Researcher: The target is the co-chaperonin GroES: MNIKPLADRVLILPAPAEEKTIGGIIIPDTAKEKPLKGEVVAVGHGTKDEEMVLKVGDTVLYGKYAGTELEVEGTKYLIMRQSDVLAILG

The starting binder is a nanobody: QVQLVESGGSLVQPGGSLRLSCAASGRFSSGGTMGWFRQAPGKEREFVAAIILGIGATNYADSAKGRFTLSRDNTKNTVYLQMNSLKPDDTAVYYCAARQEPSLKPDEELYDYWGQGTQVTVSS

A model of the two together, with the target as the first chain:
């Protein structure tokens, strides 16, 4: 399966619940909430009104209700508009 | 537990093309990541390209964009790097790399499995 976001959309791989320490903060395995961080794995080409500024490989912060979930080969992804992404972490 | 075998490295003239292959065997996830790094003489190893096998998403280094195309055959756990418009600066040992988890980040320390490398030489 090939997935290519259209227009100003991006494809996000949510960070796994057991993701190791980032910046010295330990994320316990017992935290059951959906991660709010993810990796951009595909980007659209933008629109005339919304230049694509996210790049493949970016780590981003997004709202917990953002995007549409899809599952491929047992892995969950989110597709959302660039404007639904809150920040590039980095 | 995962073995990577590269092939296709050769001597080629500037402006020429080559296709590199890398086959993964062993316990490798069909949703994992495969990529290419290269190391020129006297330089550090650098990212070339990566693909998440499950979704076909790719990332390319700036030096590869527009000239190199990474593709896959998931039935064989094999990736191909089509290299066009080759330049002397592309001369390097090309290494296949893999990890079980999806990610397009270019950091070589994120890759768990490495091939032996295949030599590409671009010279007149």
């Amino acid at each position: 399966m090939n997935i290519k976001p259209l227009a100003d959309r991006v494809l996000i791989l949510p960070a796994p619940a057991e993701e190791k320490t980032i910046g010295g903060i330990i994320i316990p395995d017992t935290a059951k909430e959906k991660p709010l961080k993810g990796e951009v794995v595909a980007v659209g080409h933008g629109t005339k009104d919304e230049e694509m500024v996210l790049k493949v490989g970016d780590t981003v912060l997004y709202g917990k209700y953002a995007g549409t979930e899809l599952e491929v080969e047992g892995t969950k992804y989110l597709i959302m508009r660039q404007s639904d992404v809150l920040a590039i972490l980095g | 537990q995962v073995q990577l075998v590269e092939s296709g490295g050769s001597l080629v003239q500037p402006g020429g093309s080559l296709r590199l292959s890398c086959a993964a065997s062993g316990r490798f996830s069909s949703g994992g990541t495969m990529g290419w790094f290269r190391q020129a003489p006297g330089k550090e190893r650098e990212f070339v390209a990566a693909i998440i096998l499950g979704i076909g998403a790719t990332n390319y280094a700036d030096s590869a964009k527009g000239r190199f195309t990474l593709s896959r055959d998931n039935t064989k756990n094999t990736v191909y790097l089509q290299m066009n418009s080759l330049k002397p600066d592309d001369t390097a040992v090309y290494y296949c790399a893999a990890r079980q988890e999806p990610s397009l980040k270019p950091d070589e320390e994120l890759y768990d499995y490495w091939g032996q490398g295949t030599q590409v030489t671009v010279s007149s």

Where do they meet?

Modeller: Mostly on target strands, where hydrophobic L13, V41, V56, V72 and Y77 accompany polar E39 and T59, with loop residues M1, N2, I3 and E73 also involved. The nanobody mainly uses CDR2 and CDR3. Numbering is sequential along each chain, without an antibody scheme. All structures and outcomes here are computed, so experiments might show something different.

Researcher: Taking the starting binder as the template, does P102->L + L104->F help or harm binding?

Modeller: It harms predicted binding severely. In the template, P102 rests against target L13, while L104 packs against target V41 and V56 and hydrogen-bonds through its backbone to E39. The mutant has no reliable pose, and the pairing leaves the cause open.

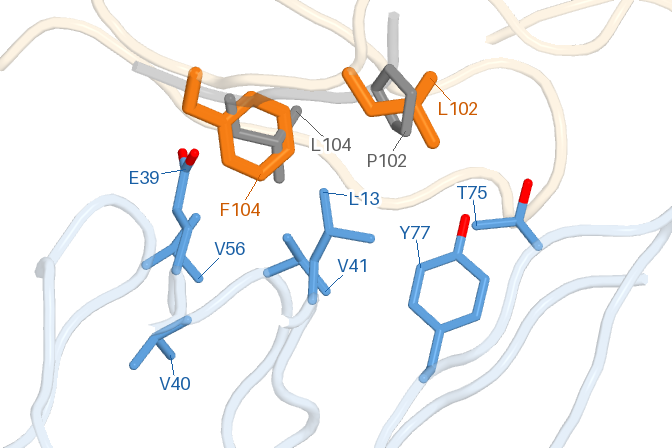
P102->L + L104->F, with old side chains gray, new ones orange, and target residues including L13, V41 and V56 blue. Throughout, dashed lines are the polar contacts of just the one model drawn; the text counts only contacts that most of the models share.

Researcher: Does L104->W undermine what the template does well?

Modeller: Yes, badly, in the prediction. No dependable binding mode remains, perhaps because the indole is too bulky for leucine's place on target V41 and V56.

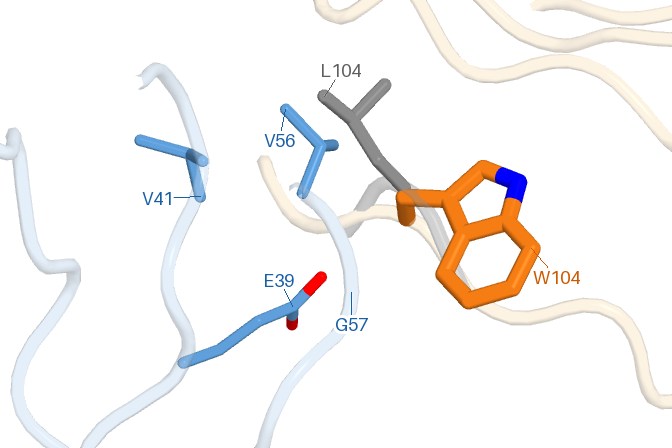
L104->W beside target E39, V41 and V56.

Researcher: How does binding shift, if at all, with I52->R + P102->V?

Modeller: Predicted binding shifts sharply downward. I52 normally lies against target V41, and P102 against L13, but this mutant cannot be placed confidently. A charge beside valine may be costly, though neither substitution is isolated.

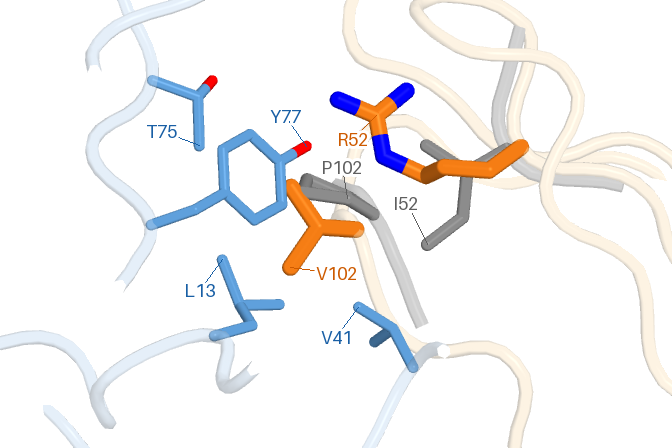
I52->R + P102->V laid onto the template's pose, near target L13 and V41.

Researcher: How would you rate P102->L alone?

Modeller: Most likely neutral for predicted binding, so the template stays. Leucine keeps the contact with target L13 and reaches T75, while binder S30 loses its hydrogen bond to target E73. This points to L104->F as the trouble in the earlier pair.

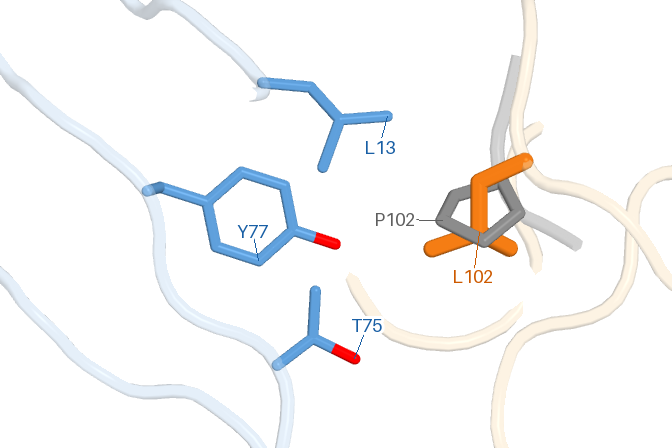
P102->L beside target L13, T75 and Y77.

Researcher: Your verdict on I55->F: tighter, looser or the same?

Modeller: Much looser, as modelled. I55 nestles against target I3, V72 and Y77, and its backbone hydrogen-bonds to that of I3. Phenylalanine leaves the pose uncertain; a rigid ring may not fit where the backbones come so close.

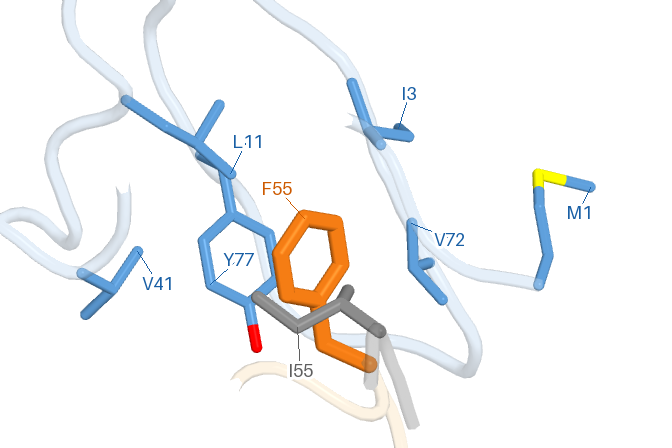
I55->F among target I3, V72 and Y77.

Researcher: Tell me plainly whether G54->S + E109->D helps or harms.

Modeller: It helps predicted binding, and both substitutions enter the template. Glycine only grazes target M1, V72 and E73, whereas serine packs against E73. Binder position 109 makes no lasting contact either way. Serine is thus the likelier contributor, but the pair is not separated.

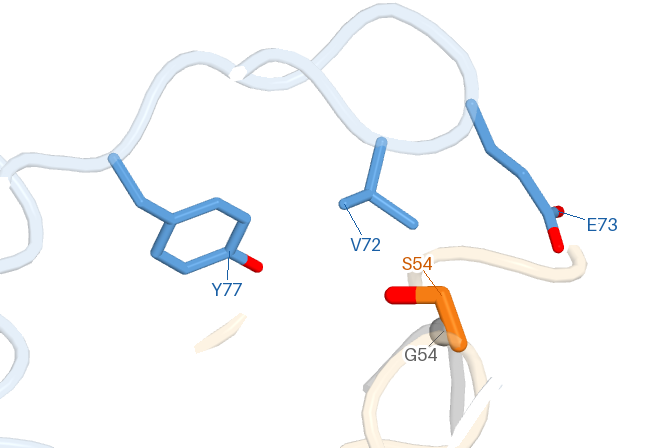
G54->S beside target V72, E73 and Y77.

Researcher: Does I52->F undermine this new template?

Modeller: Yes, the predicted loss is large. Isoleucine's packing on target V41 gives way to an unresolved pose. Phenylalanine is also hydrophobic, so shape probably matters here.

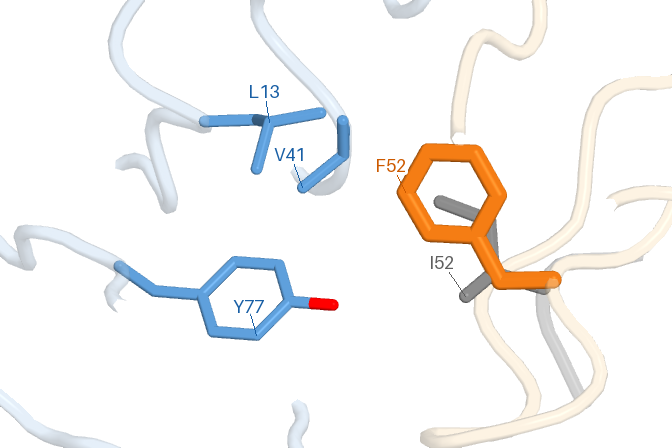
I52->F near target L13, V41 and Y77.

Researcher: Does binding shift with A57->M?

Modeller: It shifts downward in the prediction. Alanine only brushes target V41, while methionine reaches I3, L11 and A42. However, binder I52 loses its packing on target V41, I55 its backbone bond to target I3, and framework R72 its hydrogen bond to target N2. The longer side chain seems to gain contacts by displacing its neighbours.

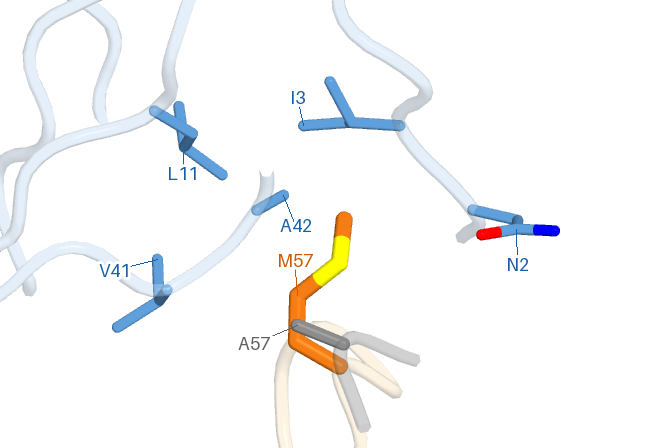
A57->M among target I3, L11, V41 and A42.

Researcher: Rate I52->T as a modification.

Modeller: Most likely very harmful to modelled binding. Threonine gives up target V41 and finds no stable replacement. It branches like isoleucine but is shorter and polar, presumably a poor match for valine.

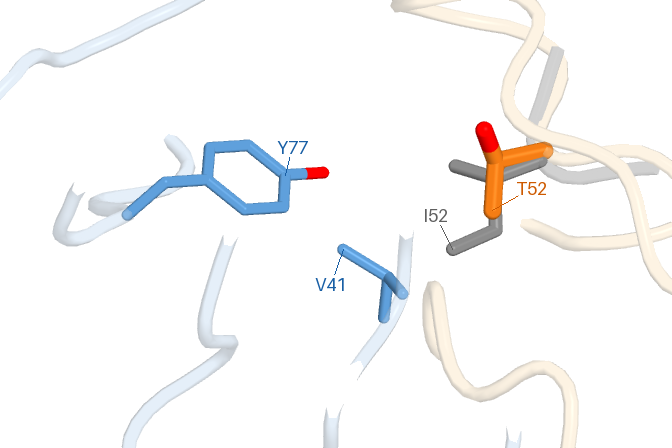
I52->T near target V41 and Y77.

Researcher: Is I52->V + K105->Y tighter, looser or the same?

Modeller: Looser, by prediction. Valine loses target V41 and merely skims Y77. Tyrosine keeps lysine's packing and backbone bond with target E39 and the hydrogen bond to T59, but replaces the bond to G57's backbone with packing. Either loss could matter.

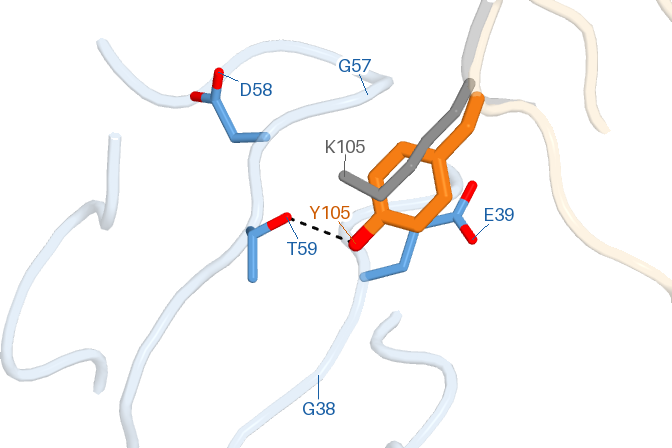
K105->Y beside target E39, G57 and T59.

Researcher: Does I55->Y help or harm?

Modeller: It greatly harms computed binding. Isoleucine's fit against target I3, V72 and Y77 has no trustworthy counterpart in the mutant. As with phenylalanine, the ring is a plausible obstacle.

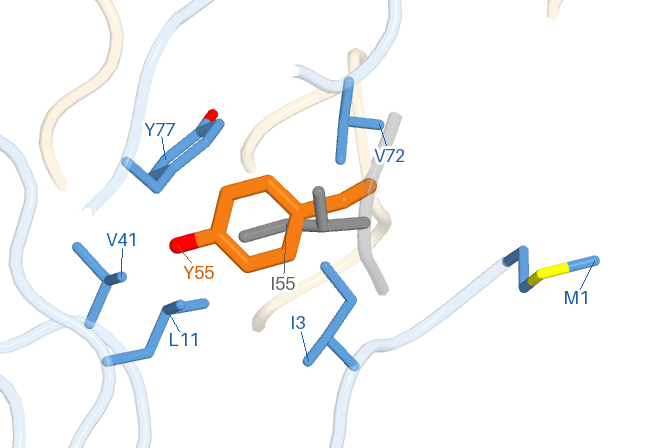
I55->Y among target I3, V72 and Y77.

Researcher: Does I52->M + T58->Y undermine the template?

Modeller: Yes, predicted binding weakens. Methionine retains target V41 and adds Y77, and binder A57 now packs against V41. Tyrosine, like threonine before it, hardly engages the target. Meanwhile binder K105 loses its backbone bond to target E39, which may outweigh the extra packing. Neither substitution can be singled out.

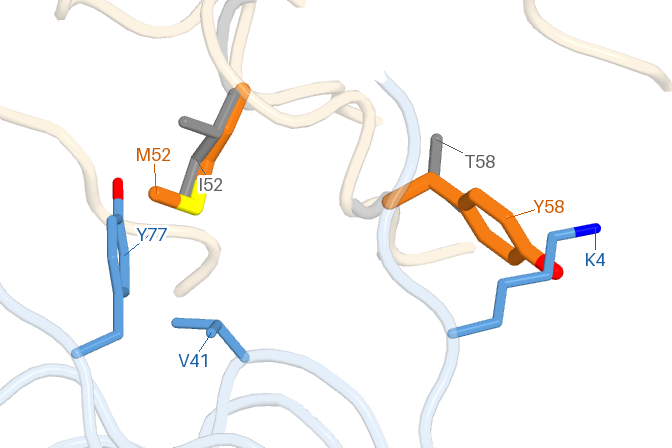
I52->M + T58->Y near target K4, V41 and Y77.

Researcher: How does binding move, if at all, with P102->L + K105->H?

Modeller: Steeply downward, as modelled, with no convincing pose. P102->L alone is neutral on the starting binder, so suspicion falls on histidine, which may lack lysine's reach to target G57 and T59. A combined effect remains possible.

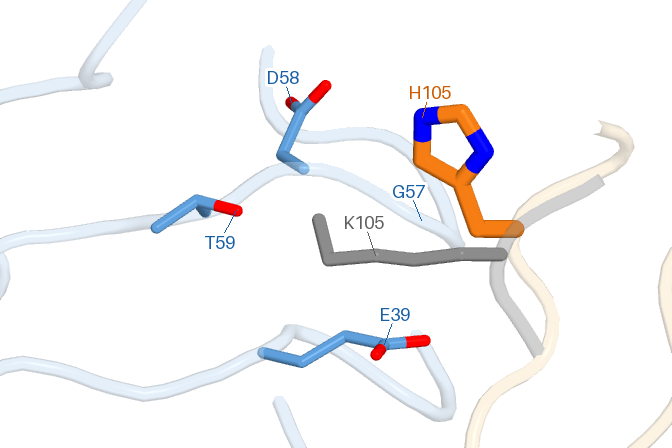
K105->H beside target E39, G57 and T59.

Researcher: How do you rate L104->Y?

Modeller: Very harmful, most likely, to predicted binding. Leucine's seat on target V41 and V56 gives way to an uncertain arrangement. Together with the phenylalanine and tryptophan mutants, this suggests that rings fit poorly there.

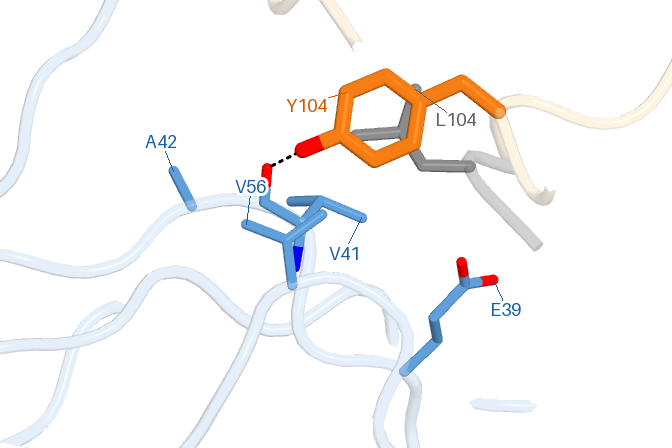
L104->Y beside target E39, V41 and V56.

Researcher: Give a verdict on S103->Y.

Modeller: Far looser in the prediction. Serine hydrogen-bonds to target E39, which tyrosine scarcely touches. Its hydroxyl sits much farther from the backbone, probably too far to serve the same partner. New packing of binder A57 on target V41 does not compensate.

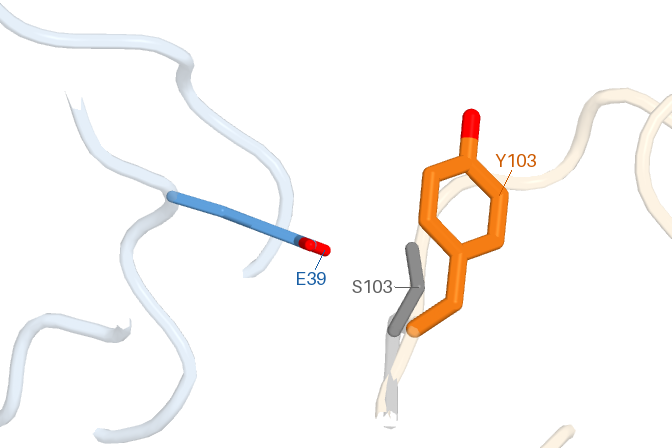
S103->Y beside target E39.

Researcher: Plainly, does S30->R + P102->W help or harm?

Modeller: It is expected to harm binding heavily. S30 hydrogen-bonds to target E73 and P102 meets target L13 in the template, but the mutant's placement is unreliable. Both replacements are much larger, so either might crowd the interface, even though arginine could in principle pair with glutamate.

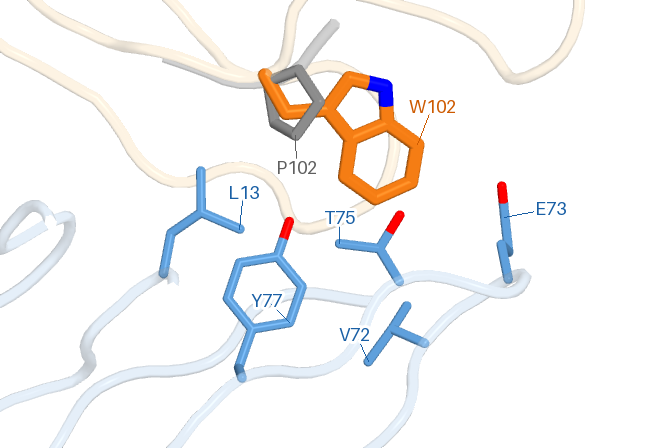
P102->W near target L13, T75 and Y77.

Researcher: Does S54->H undermine what the template already does?

Modeller: No, it builds on it, improving predicted binding, and joins the template. Serine leans on target E73; histidine instead packs against V72, T75 and Y77 and hydrogen-bonds to Y77. Imidazole offers a flat face and polar nitrogens, which seem to suit this partly hydrophobic, partly polar patch.

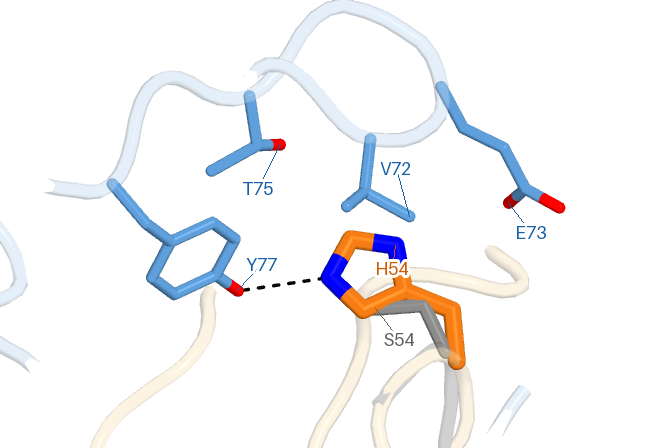
S54->H among target V72, E73, T75 and Y77.

Researcher: With H54 in place, does I55->Y shift binding?

Modeller: Far downward, again, in the prediction. I55 still holds target I3, V72 and Y77 in the template, and tyrosine again yields no credible pose. Changing its neighbour apparently makes no room for a ring.

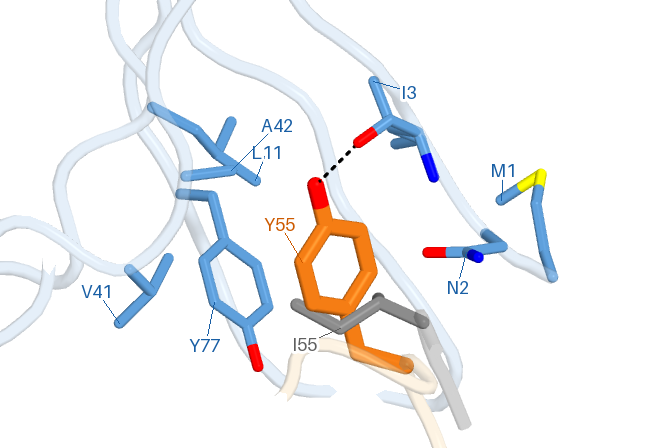
I55->Y near target I3, L11, V41 and Y77.

Researcher: Rate L104->M.

Modeller: Most likely beneficial to predicted binding, and it is kept. Methionine makes the same backbone bond to target E39 and packs on the same V41 and V56, so the contacts do not explain the gain. Its flexible, unbranched chain may simply settle more comfortably.

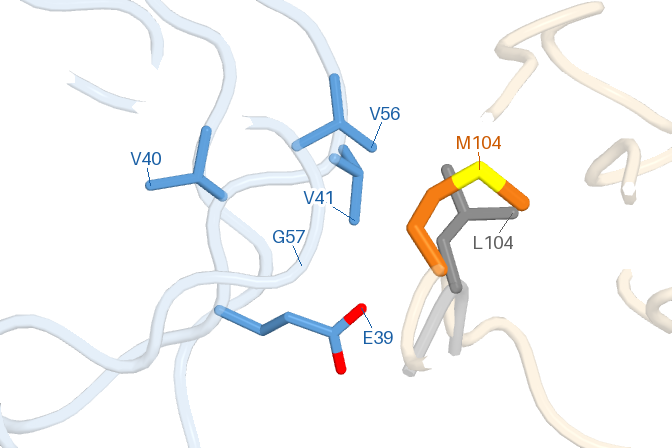
L104->M beside target E39, V41 and V56.

Researcher: Which design is best overall?

Modeller: The one carrying G54->H + L104->M + E109->D relative to the start. It is predicted to bind far better, with a confidently modelled interface: QVQLVESGGSLVQPGGSLRLSCAASGRFSSGGTMGWFRQAPGKEREFVAAIILHIGATNYADSAKGRFTLSRDNTKNTVYLQMNSLKPDDTAVYYCAARQEPSMKPDEDLYDYWGQGTQVTVSS

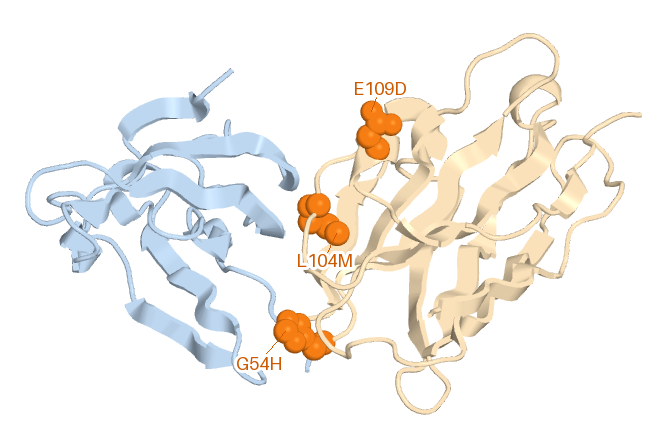
The final complex, with the target pale blue, the binder pale orange, and binder side chains H54, M104 and D109 as orange spheres.

Researcher: So what does this target want from a binder?

Modeller: The predictions favor aliphatic side chains on its hydrophobic patches: isoleucine at binder position 52 against target V41, isoleucine at 55 against I3, V72 and Y77, and methionine at 104 against V41 and V56. Histidine is favored at 54, where it combines packing with a hydrogen bond to target Y77. Position 102 accepts proline or leucine over target L13.

They also favor keeping the polar contacts: a short hydroxyl side chain at 103 for target E39, lysine at 105 for E39, G57 and T59, and the backbone pairing of 55 with target I3. Binder S30, N59 and R72 complete the interface, meeting target E73, V56 and the N-terminus respectively.

They disfavor aromatic rings at 52, 55, 103 and 104, threonine at 52, and methionine at 57. Extra contacts appear to offer little when they cost existing hydrogen bonds.